Side-chain swaps in a nanobody directed at an RNA polymerase alpha subunit C-terminal domain

The starting design is a 122-residue nanobody that lies against a largely helical surface of its target, a Bradyrhizobium protein containing an RNA polymerase alpha subunit C-terminal domain. All structures and effects on binding described here come from computed models of the complex, not from measurement.

Target sequence: MHVSSGFAQTIELPELSEDADLRILDLEIEKLEKSDTYPYGLTRNKLDKLREAGFATIGQLADATDAELLRIDTIGTKSLNRIKDVVYQAIWM

Starting nanobody: QVQLQESGGGLVQAGGSLRLSCAASGTILRYFDVGWYRQAPGKEREFVATIERDGSTNYADSVKGRFTISRDNAKNTVYLQMNSLKPEDTAVYYCAVELSFKLLGIKEYLYWGQGTQVTVSS

Backbone model:
């Protein structure tokens, strides 16, 4: 139960499960690497490019704009969409 | 789920000091902007101070020089140090977190704490 004490409604994130743990925002982006147990993850090459661009944690990546990511060499719209899916899964799964 | 708990309020004489705390669970405050607001009886809620995720701070004119907002990321807590308190500072003080995920196109959500009463006697 949310206890609201002001004008703003307590707003639950629409797609956030009740078990979601936003403390994962501090995990390094390499936790998103494709593997046998996480085949939907990002390739090592993509993670290296993101790291070189200054994105070290899932939280930093989640705070990026599309434009910031598209400026990274080798990251086009397909890679951008994959990054969004993986970050969404990390936060909401 | 995100939850905010304010503490540190109370009754204090004019000229005194209090430190308010806002502790969060279910999220990591360093990725978000955090603010303090206050509401006196019969008045609308008003801005007091914010600390942005990059560390920048902003203050209402009425509290500049007397109040200091800070954060301790290790404790997932934001503080409001209130010095030189005046009766006009009497209010319920609320912390608020602005959650957003720009990459995902998820709208900003403003979460409020329950509030803590500060009463400054003359």
């Amino acid at each position: 139960m949310h206890v609201s004490s002001g004008f703003a409604q307590t707003i639950e994130l629409p797609e956030l499960s009740e078990d979601a743990d936003l403390r994962i925002l501090d995990l390094e982006i390499e936790k998103l690497e494709k593997s046998d147990t996480y085949p939907y993850g990002l390739t090592r090459n993509k993670l290296d490019k993101l790291r070189e661009a200054g994105f070290a944690t899932i939280g930093q990546l989640a705070d990026a704009t599309d434009a910031e990511l598209l400026r990274i060499d080798t990251i086009g719209t397909k890679s951008l969409n994959r990054i969004k899916d993986v970050v969404y899964q990390a936060i909401w799964m | 789920q995100v939850q905010l708990q304010e503490s540190g309020g109370g009754l204090v004489q004019a000229g005194g000091s209090l430190r308010l705390s806002c502790a969060a669970s279910g999220t990591i405050l360093r990725y978000f902007d955090v603010g303090w607001y206050r509401q006196a009886p019969g008045k609308e809620r008003e801005f007091v101070a914010t600390i942005e995720r990059d560390g920048s701070t902003n203050y209402a004119d009425s509290v500049k020089g007397r109040f200091t907002i800070s954060r301790d990321n290790a404790k997932n807590t934001v503080y409001l140090q209130m010095n030189s308190l005046k009766p006009e500072d009497t209010a319920v003080y609320y912390c608020a977190v602005e959650l957003s995920f720009k990459l995902l196109g998820i709208k900003e959500y403003l979460y409020w704490g329950q509030g803590t009463q500060v009463t400054v006697s003359s």

Residues are numbered sequentially along each chain, without an antibody numbering scheme. In CDR1, T27, I28, Y31 and F32 lie against the target helix bearing L22, R23, L25 and D26, while R30 forms a salt bridge with that aspartate. R53 in CDR2 and K102 in CDR3 both pair with target D63. The CDR3 backbone hydrogen-bonds to target A62 and A64, and the side chains of F101, L103, L104 and I106 cover a mostly nonpolar patch that includes target L61, V87, Y88, I91 and W92. Each mutant is made from, and compared with, the working design, meaning the best one so far.

1. K102G/L103I/L104V, in CDR3, is predicted to diminish binding sharply. The mutant has no reliable docked position. Originally K102 pairs with target D63, L103 nestles among target L61, A62, L69, K84 and V87, and L104 rests on target K84, Y88 and W92. Glycine removes the charge, and two beta-branched residues may fit this stretch badly, though the three effects cannot be separated.

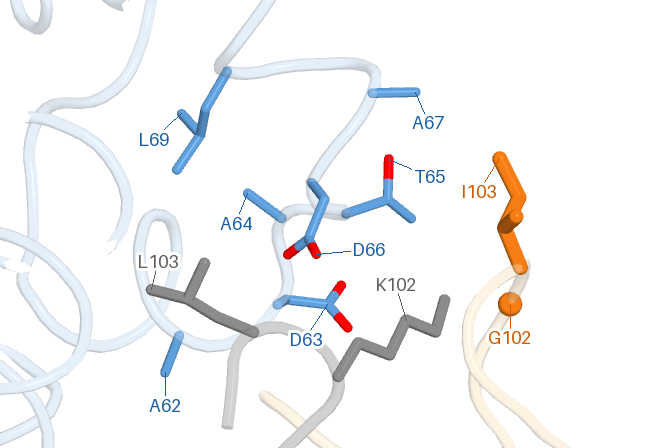
L103I and K102G overlaid on the earlier pose near target A62, D63, A64 and L69, with old side chains gray, new ones orange and target residues blue. Throughout, dashed lines are the polar contacts of just the one model drawn; a bond that most other predictions lack is treated as absent in the text.

2. I28V/Y111L is a better predicted binder and becomes the working design. In CDR1, I28 touches target R23 and D26, whereas the shorter valine keeps only D26. Position 111 in CDR3 has no lasting target contact as either residue. The nanobody settles into a shifted pose, but the contacts at the swapped positions do not explain the gain.

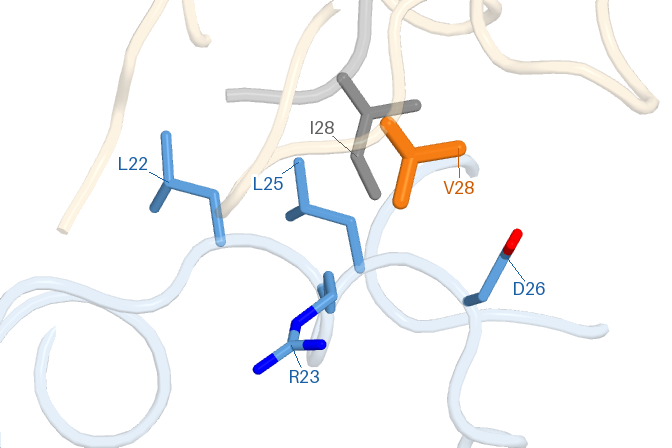
I28V beside target L22, R23, L25 and D26.

3. With R53N/F101Y/L103F, predicted affinity falls steeply. No dependable pose remains. Asparagine cannot reproduce the salt bridge from R53 in CDR2 to target D63. In CDR3, tyrosine brings a hydroxyl to where F101 meets target L25, I91 and W92, and phenylalanine may be too bulky for the hollow that L103 fills.

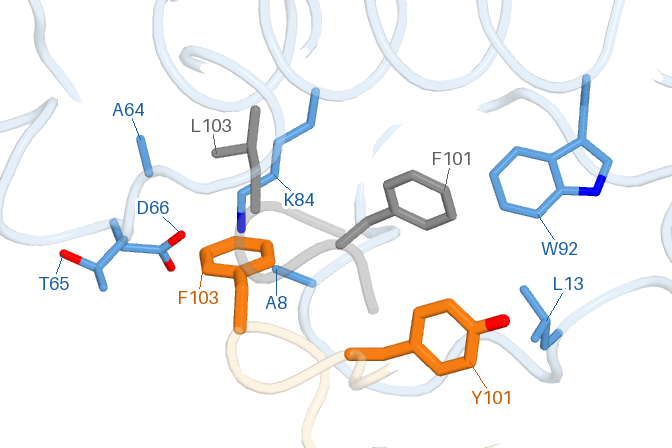
L103F and F101Y overlaid on the earlier pose near target L13, A64, D66, K84 and W92.

4. F32I/F101L is predicted to destabilize the complex. Both phenylalanines, one in CDR1 and one in CDR3, lean on target L25. I32 makes no consistent contact, and L101 holds only target I91 and W92. As the pose shifts, binder Y31 gains packing on target D26, but binder Q1, G26 and T27 lose their hold on target A20 and L22. Removing both rings may leave target L25 poorly covered.

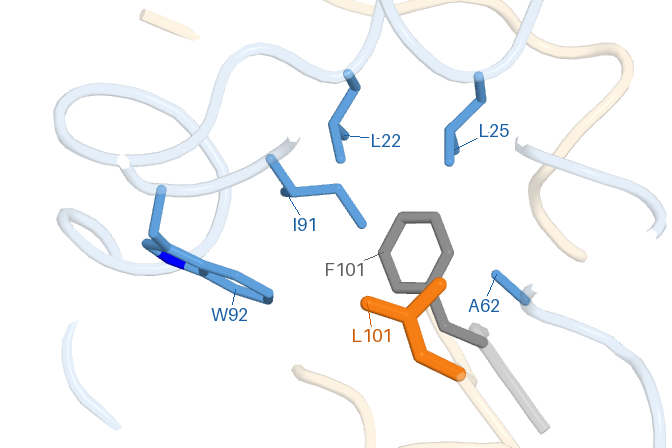
F101L among target L22, L25, A62, I91 and W92.

5. T27I/R53K/L104N is predicted to be strongly deleterious. The model cannot place this mutant with confidence. In the working design, T27 in CDR1 touches target L22, R53 pairs with target D63, and L104 lies on target K84, V87 and Y88. Lysine keeps the charge with less reach, while asparagine puts a polar amide on a largely nonpolar surface, plausibly the costlier swap.

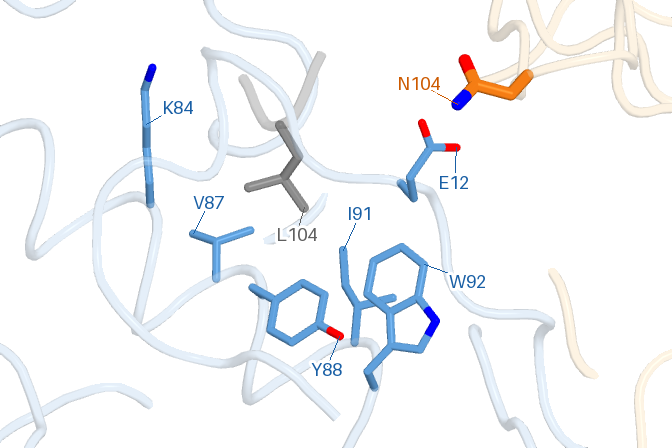
L104N overlaid on the earlier pose near target K84, V87, Y88 and W92.

6. V28T/E98I/F101L is a poorer predicted binder. T28 touches target D26 as valine does, and position 98 in CDR3 stays off the target. L101 keeps target L25 but trades I91 and W92 for A62. Binder Y31, L99 and S100 gain contacts with target D26, L16 and D63, respectively. However, binder Q1 loses its hydrogen bond and L103 slips off target L61 and V87, suggesting that CDR3 is less well seated.

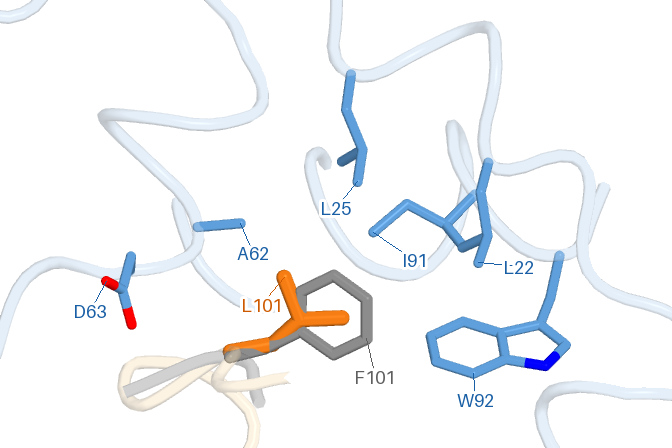
F101L with target L22, L25, A62, D63, I91 and W92.

7. Predicted affinity falls with R53Q/I106M. The neutral glutamine only grazes target D63, with which arginine forms a salt bridge. In CDR3, methionine keeps the contact of I106 with target W92 but not that with target L13, and the pose shifts. Either the missing charge pair or the thinner packing could account for the decline.

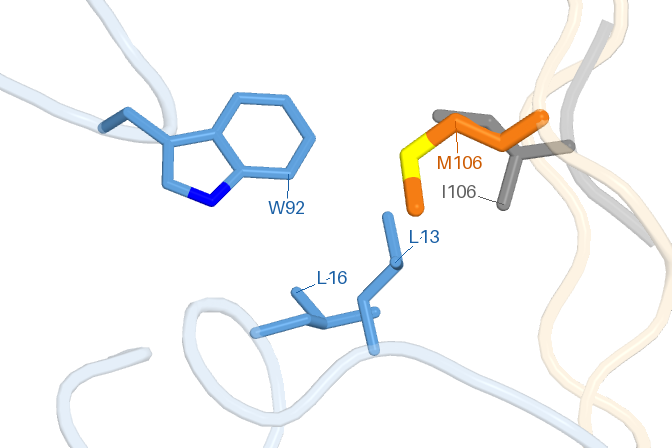
I106M near target L13, L16 and W92.

8. G26R/R30K/K102Y is predicted to destabilize the complex severely. No credible binding arrangement emerges. G26 in CDR1 makes a backbone hydrogen bond to target L22, a close approach that arginine might obstruct. Lysine at 30 retains the charge that faces target D26, whereas tyrosine at 102 gives up the one that faces target D63.

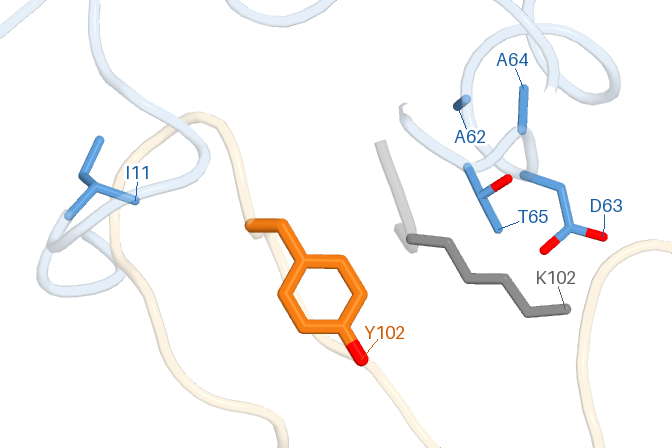
K102Y overlaid on the earlier pose near target A62, D63, A64 and T65.

9. R30Q/I106D is predicted to diminish binding greatly. Its placement on the target is uncertain. Glutamine cannot sustain the salt bridge from R30 to target D26, and aspartate sets a negative charge where I106 lies against target L13 and W92. Shielding a carboxylate from water with nonpolar neighbors is generally costly, which may contribute here.

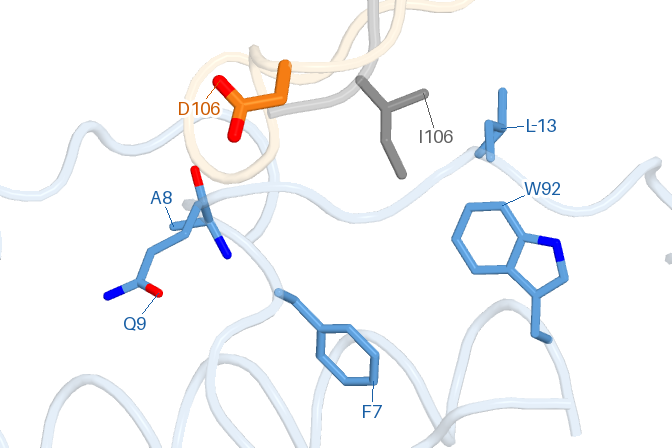
I106D overlaid on the earlier pose near target F7, L13 and W92.

10. Y31L/F101V/K102Y is a much poorer predicted binder. It finds no convincing pose. Y31 in CDR1 lies on target L25, G59 and Q60 and hydrogen-bonds to target D26, T57 and the L25 backbone, a mixed role that leucine, with no polar group, cannot fill. Valine at 101 has less reach toward target I91 and W92, and tyrosine at 102 again removes a charge pair.

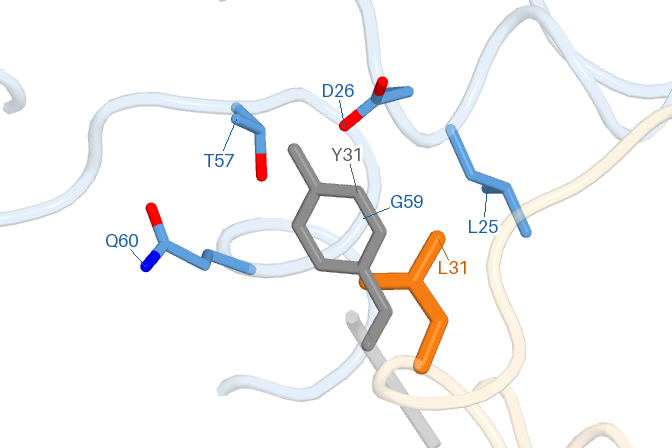
Y31L with target L25, D26, T57, G59 and Q60.

11. For T27I/L104P, predicted affinity drops sharply. The docking is unreliable. Isoleucine replaces the small polar T27 beside target L22, and proline removes the leucine that covers target K84, V87 and Y88. Proline also constrains the backbone, and might distort the neighboring hydrogen bonds from binder K102 and L103 to target A62 and A64.

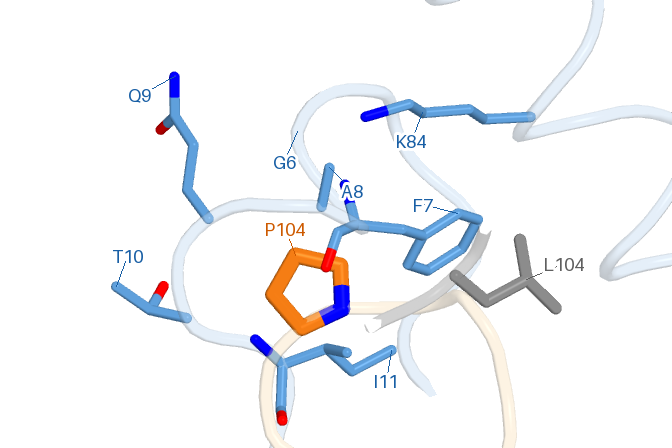
L104P overlaid on the earlier pose near target F7, A8, I11 and K84.

12. K102E/L104V/Y109F, all in CDR3, is predicted to be highly deleterious. No well-defined complex results. Glutamate would be expected to repel target D63, which lysine attracts, and valine shortens the reach toward target K84, V87 and Y88. Y109 only brushes target E15, so the loss of its hydroxyl seems the least likely cause.

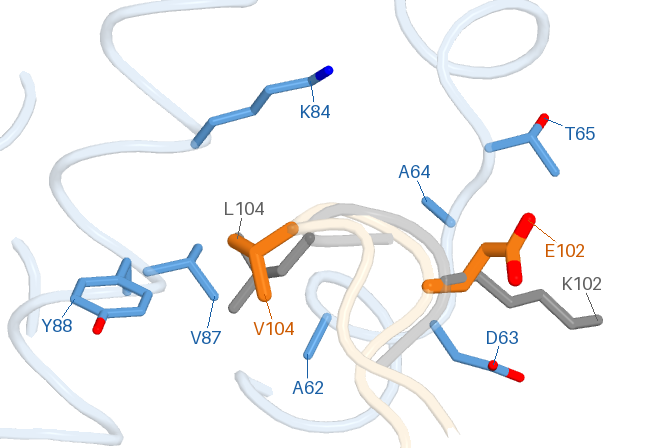
L104V and K102E with target A62, D63, K84, V87 and Y88.

13. R30N/F32W/Y109F is predicted to diminish binding. N30 abandons the salt bridge with target D26, F109 has no regular contact, and the larger W32 moves from target L25 to L16 and L22. In the shifted pose, binder V2 and L110 reach target L16 and F101 reaches target A62, but binder Q1, V2 and G26 let go of target A20 and L22. The new packing apparently fails to repay these losses.

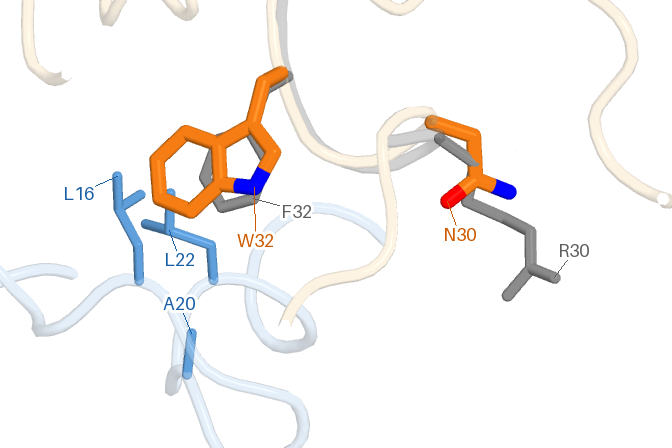
F32W and R30N near target L16, A20 and L22, with the old binder overlaid on the new pose.

14. Y31I/I106Q is predicted to destabilize the complex markedly. The nanobody has no trustworthy position on the target. Isoleucine lacks the ring and hydroxyl with which Y31 engages the surface around target L25, D26 and T57, while glutamine brings a polar group to target L13 and W92. Both swaps seem ill matched to their surroundings.

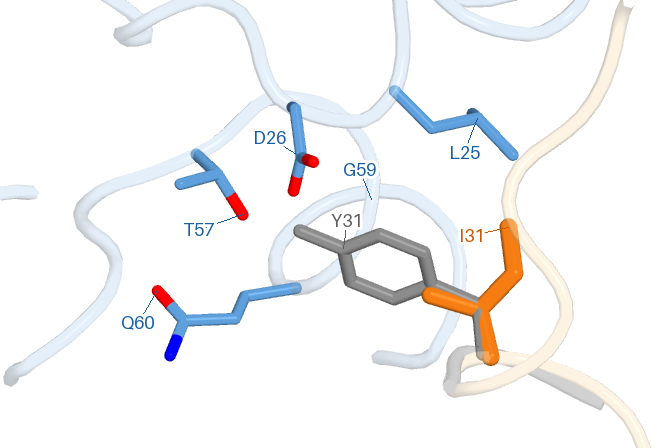
Y31I overlaid on the earlier pose near target L25, D26, T57, G59 and Q60.

15. G26S/L99D is a far poorer predicted binder. Again the pose is unresolved. Both original residues meet target L22, G26 through a backbone hydrogen bond and L99, in CDR3, through packing. Serine may restrict a backbone shape open to glycine, and aspartate offers a charge to a hydrophobic partner.

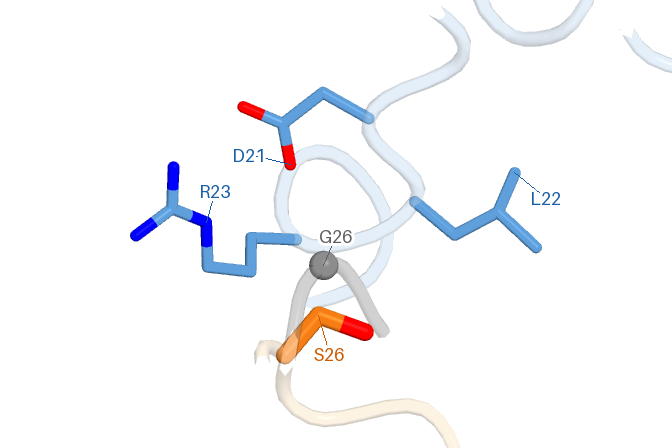
G26S overlaid on the earlier pose near target D21, L22 and R23.

16. R30K/F101L/Y109I is predicted to boost binding, and all three swaps join the working design. K30 preserves the salt bridge with target D26, L101 keeps target L25 and W92 while releasing I91, and I109 loses the faint contact with target E15. The pose shifts, parting binder Q1, V2 and G26 from target A20 and L22, while binder Y31 gains packing on target L22, R23 and D26. This closer fit of the tyrosine may underlie the gain. F101L also appears in two poorer mutants and R30K in one, so neither can be credited alone.

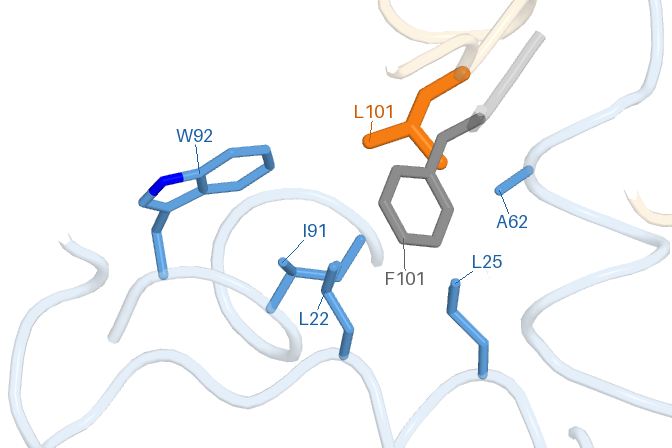
F101L surrounded by target L22, L25, A62, I91 and W92.

17. With Y31L/L110F/L111Q, predicted affinity falls a long way. L31 still touches target L22 and R23 but loses the tyrosine's packing on target L25 and D26 and its hydrogen bond to D26. In CDR3, F110 rests on target L16 where leucine skims target L13, and Q111 remains off the target. The pose shifts, with binder L103 gaining target L69 and R53 losing a hydrogen bond to the target G59 backbone. The missing tyrosine is the likeliest explanation.

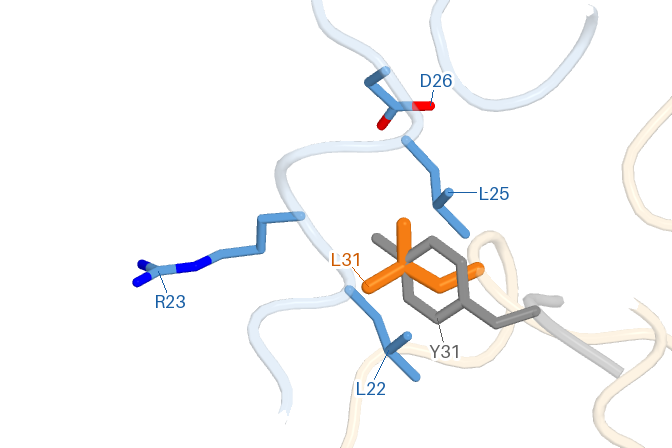
Y31L against target L22, R23, L25 and D26.

18. Y31G/L104I/L110N is predicted to be severely deleterious. The model settles on no firm pose. Glycine strips away the whole side chain that spans target L22, R23, L25 and D26, probably the main loss. Isoleucine alters the shape presented to target K84 and Y88, and asparagine replaces a leucine that hardly reaches target L13.

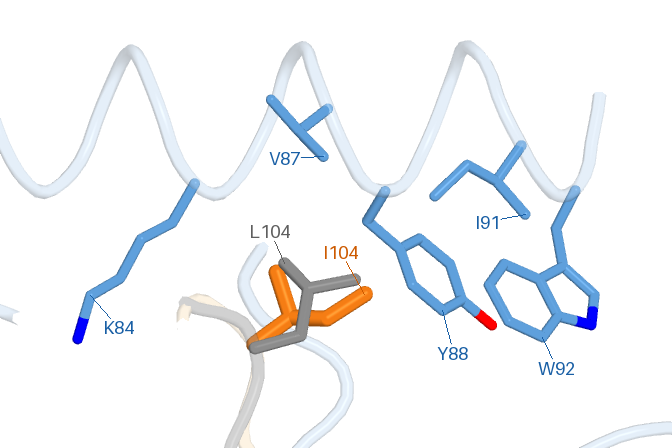
L104I overlaid on the earlier pose near target K84, V87, Y88, I91 and W92.

19. F32W/L103Y/L110N is predicted to diminish binding drastically. No reliable docking is obtained. Tryptophan enlarges the ring lying on target L22, and asparagine makes the peripheral position 110 polar. Tyrosine may overfill the space that L103 occupies among target L61, A62, K84 and V87, disturbing its backbone hydrogen bonds to target A62 and A64.

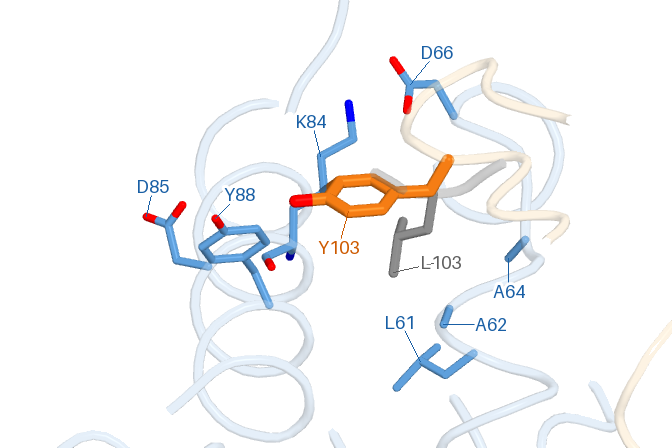
L103Y overlaid on the earlier pose near target L61, A62, A64, K84 and Y88.

The best design overall is mutant 16, which carries I28V/R30K/F101L/Y109I/Y111L. It is a far better predicted binder than the starting design, although its modelled interface is only moderately certain.

Final nanobody: QVQLQESGGGLVQAGGSLRLSCAASGTVLKYFDVGWYRQAPGKEREFVATIERDGSTNYADSVKGRFTISRDNAKNTVYLQMNSLKPEDTAVYYCAVELSLKLLGIKEILLWGQGTQVTVSS

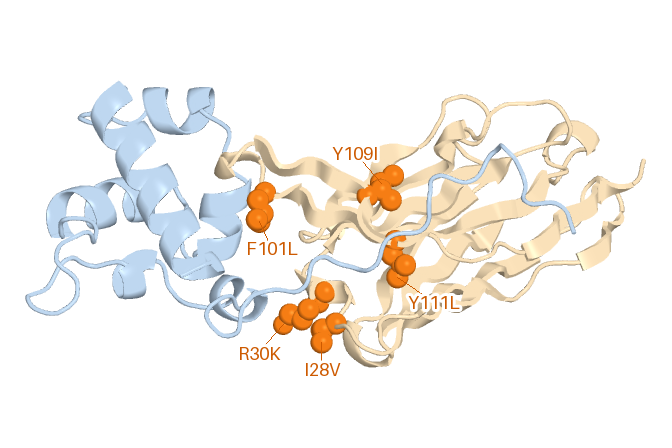
The final complex, with the target pale blue, the binder pale orange and side chains that differ from the start as orange spheres.

On this target, the predictions favor a nonpolar CDR3 core supported by positive charges opposite two aspartates. Leucine at binder 103 fits among target L61, A62, K84 and V87, and leucine at 104 covers target K84 and Y88. Leucine or phenylalanine at 101 and isoleucine at 106 meet target W92. The preferred charges are lysine or arginine at binder 30 for target D26, and arginine at 53 and lysine at 102 near target D63, with the backbone of 102 and 103 bonded to target A62 and A64. In CDR1, the models favor tyrosine at 31, which both packs on the target helix and hydrogen-bonds to its D26, and phenylalanine at 32.

The predictions argue against neutralizing or reversing those charges, replacing binder Y31 with a residue lacking its ring and hydroxyl, putting aromatic bulk at 103, or introducing polar residues at 99, 104 or 106. Proline or beta-branched replacements for the leucines at 103 and 104 also appear only in much poorer predicted binders. Because every mutant combines swaps, these preferences are inferred from recurring patterns and are not established for any single position.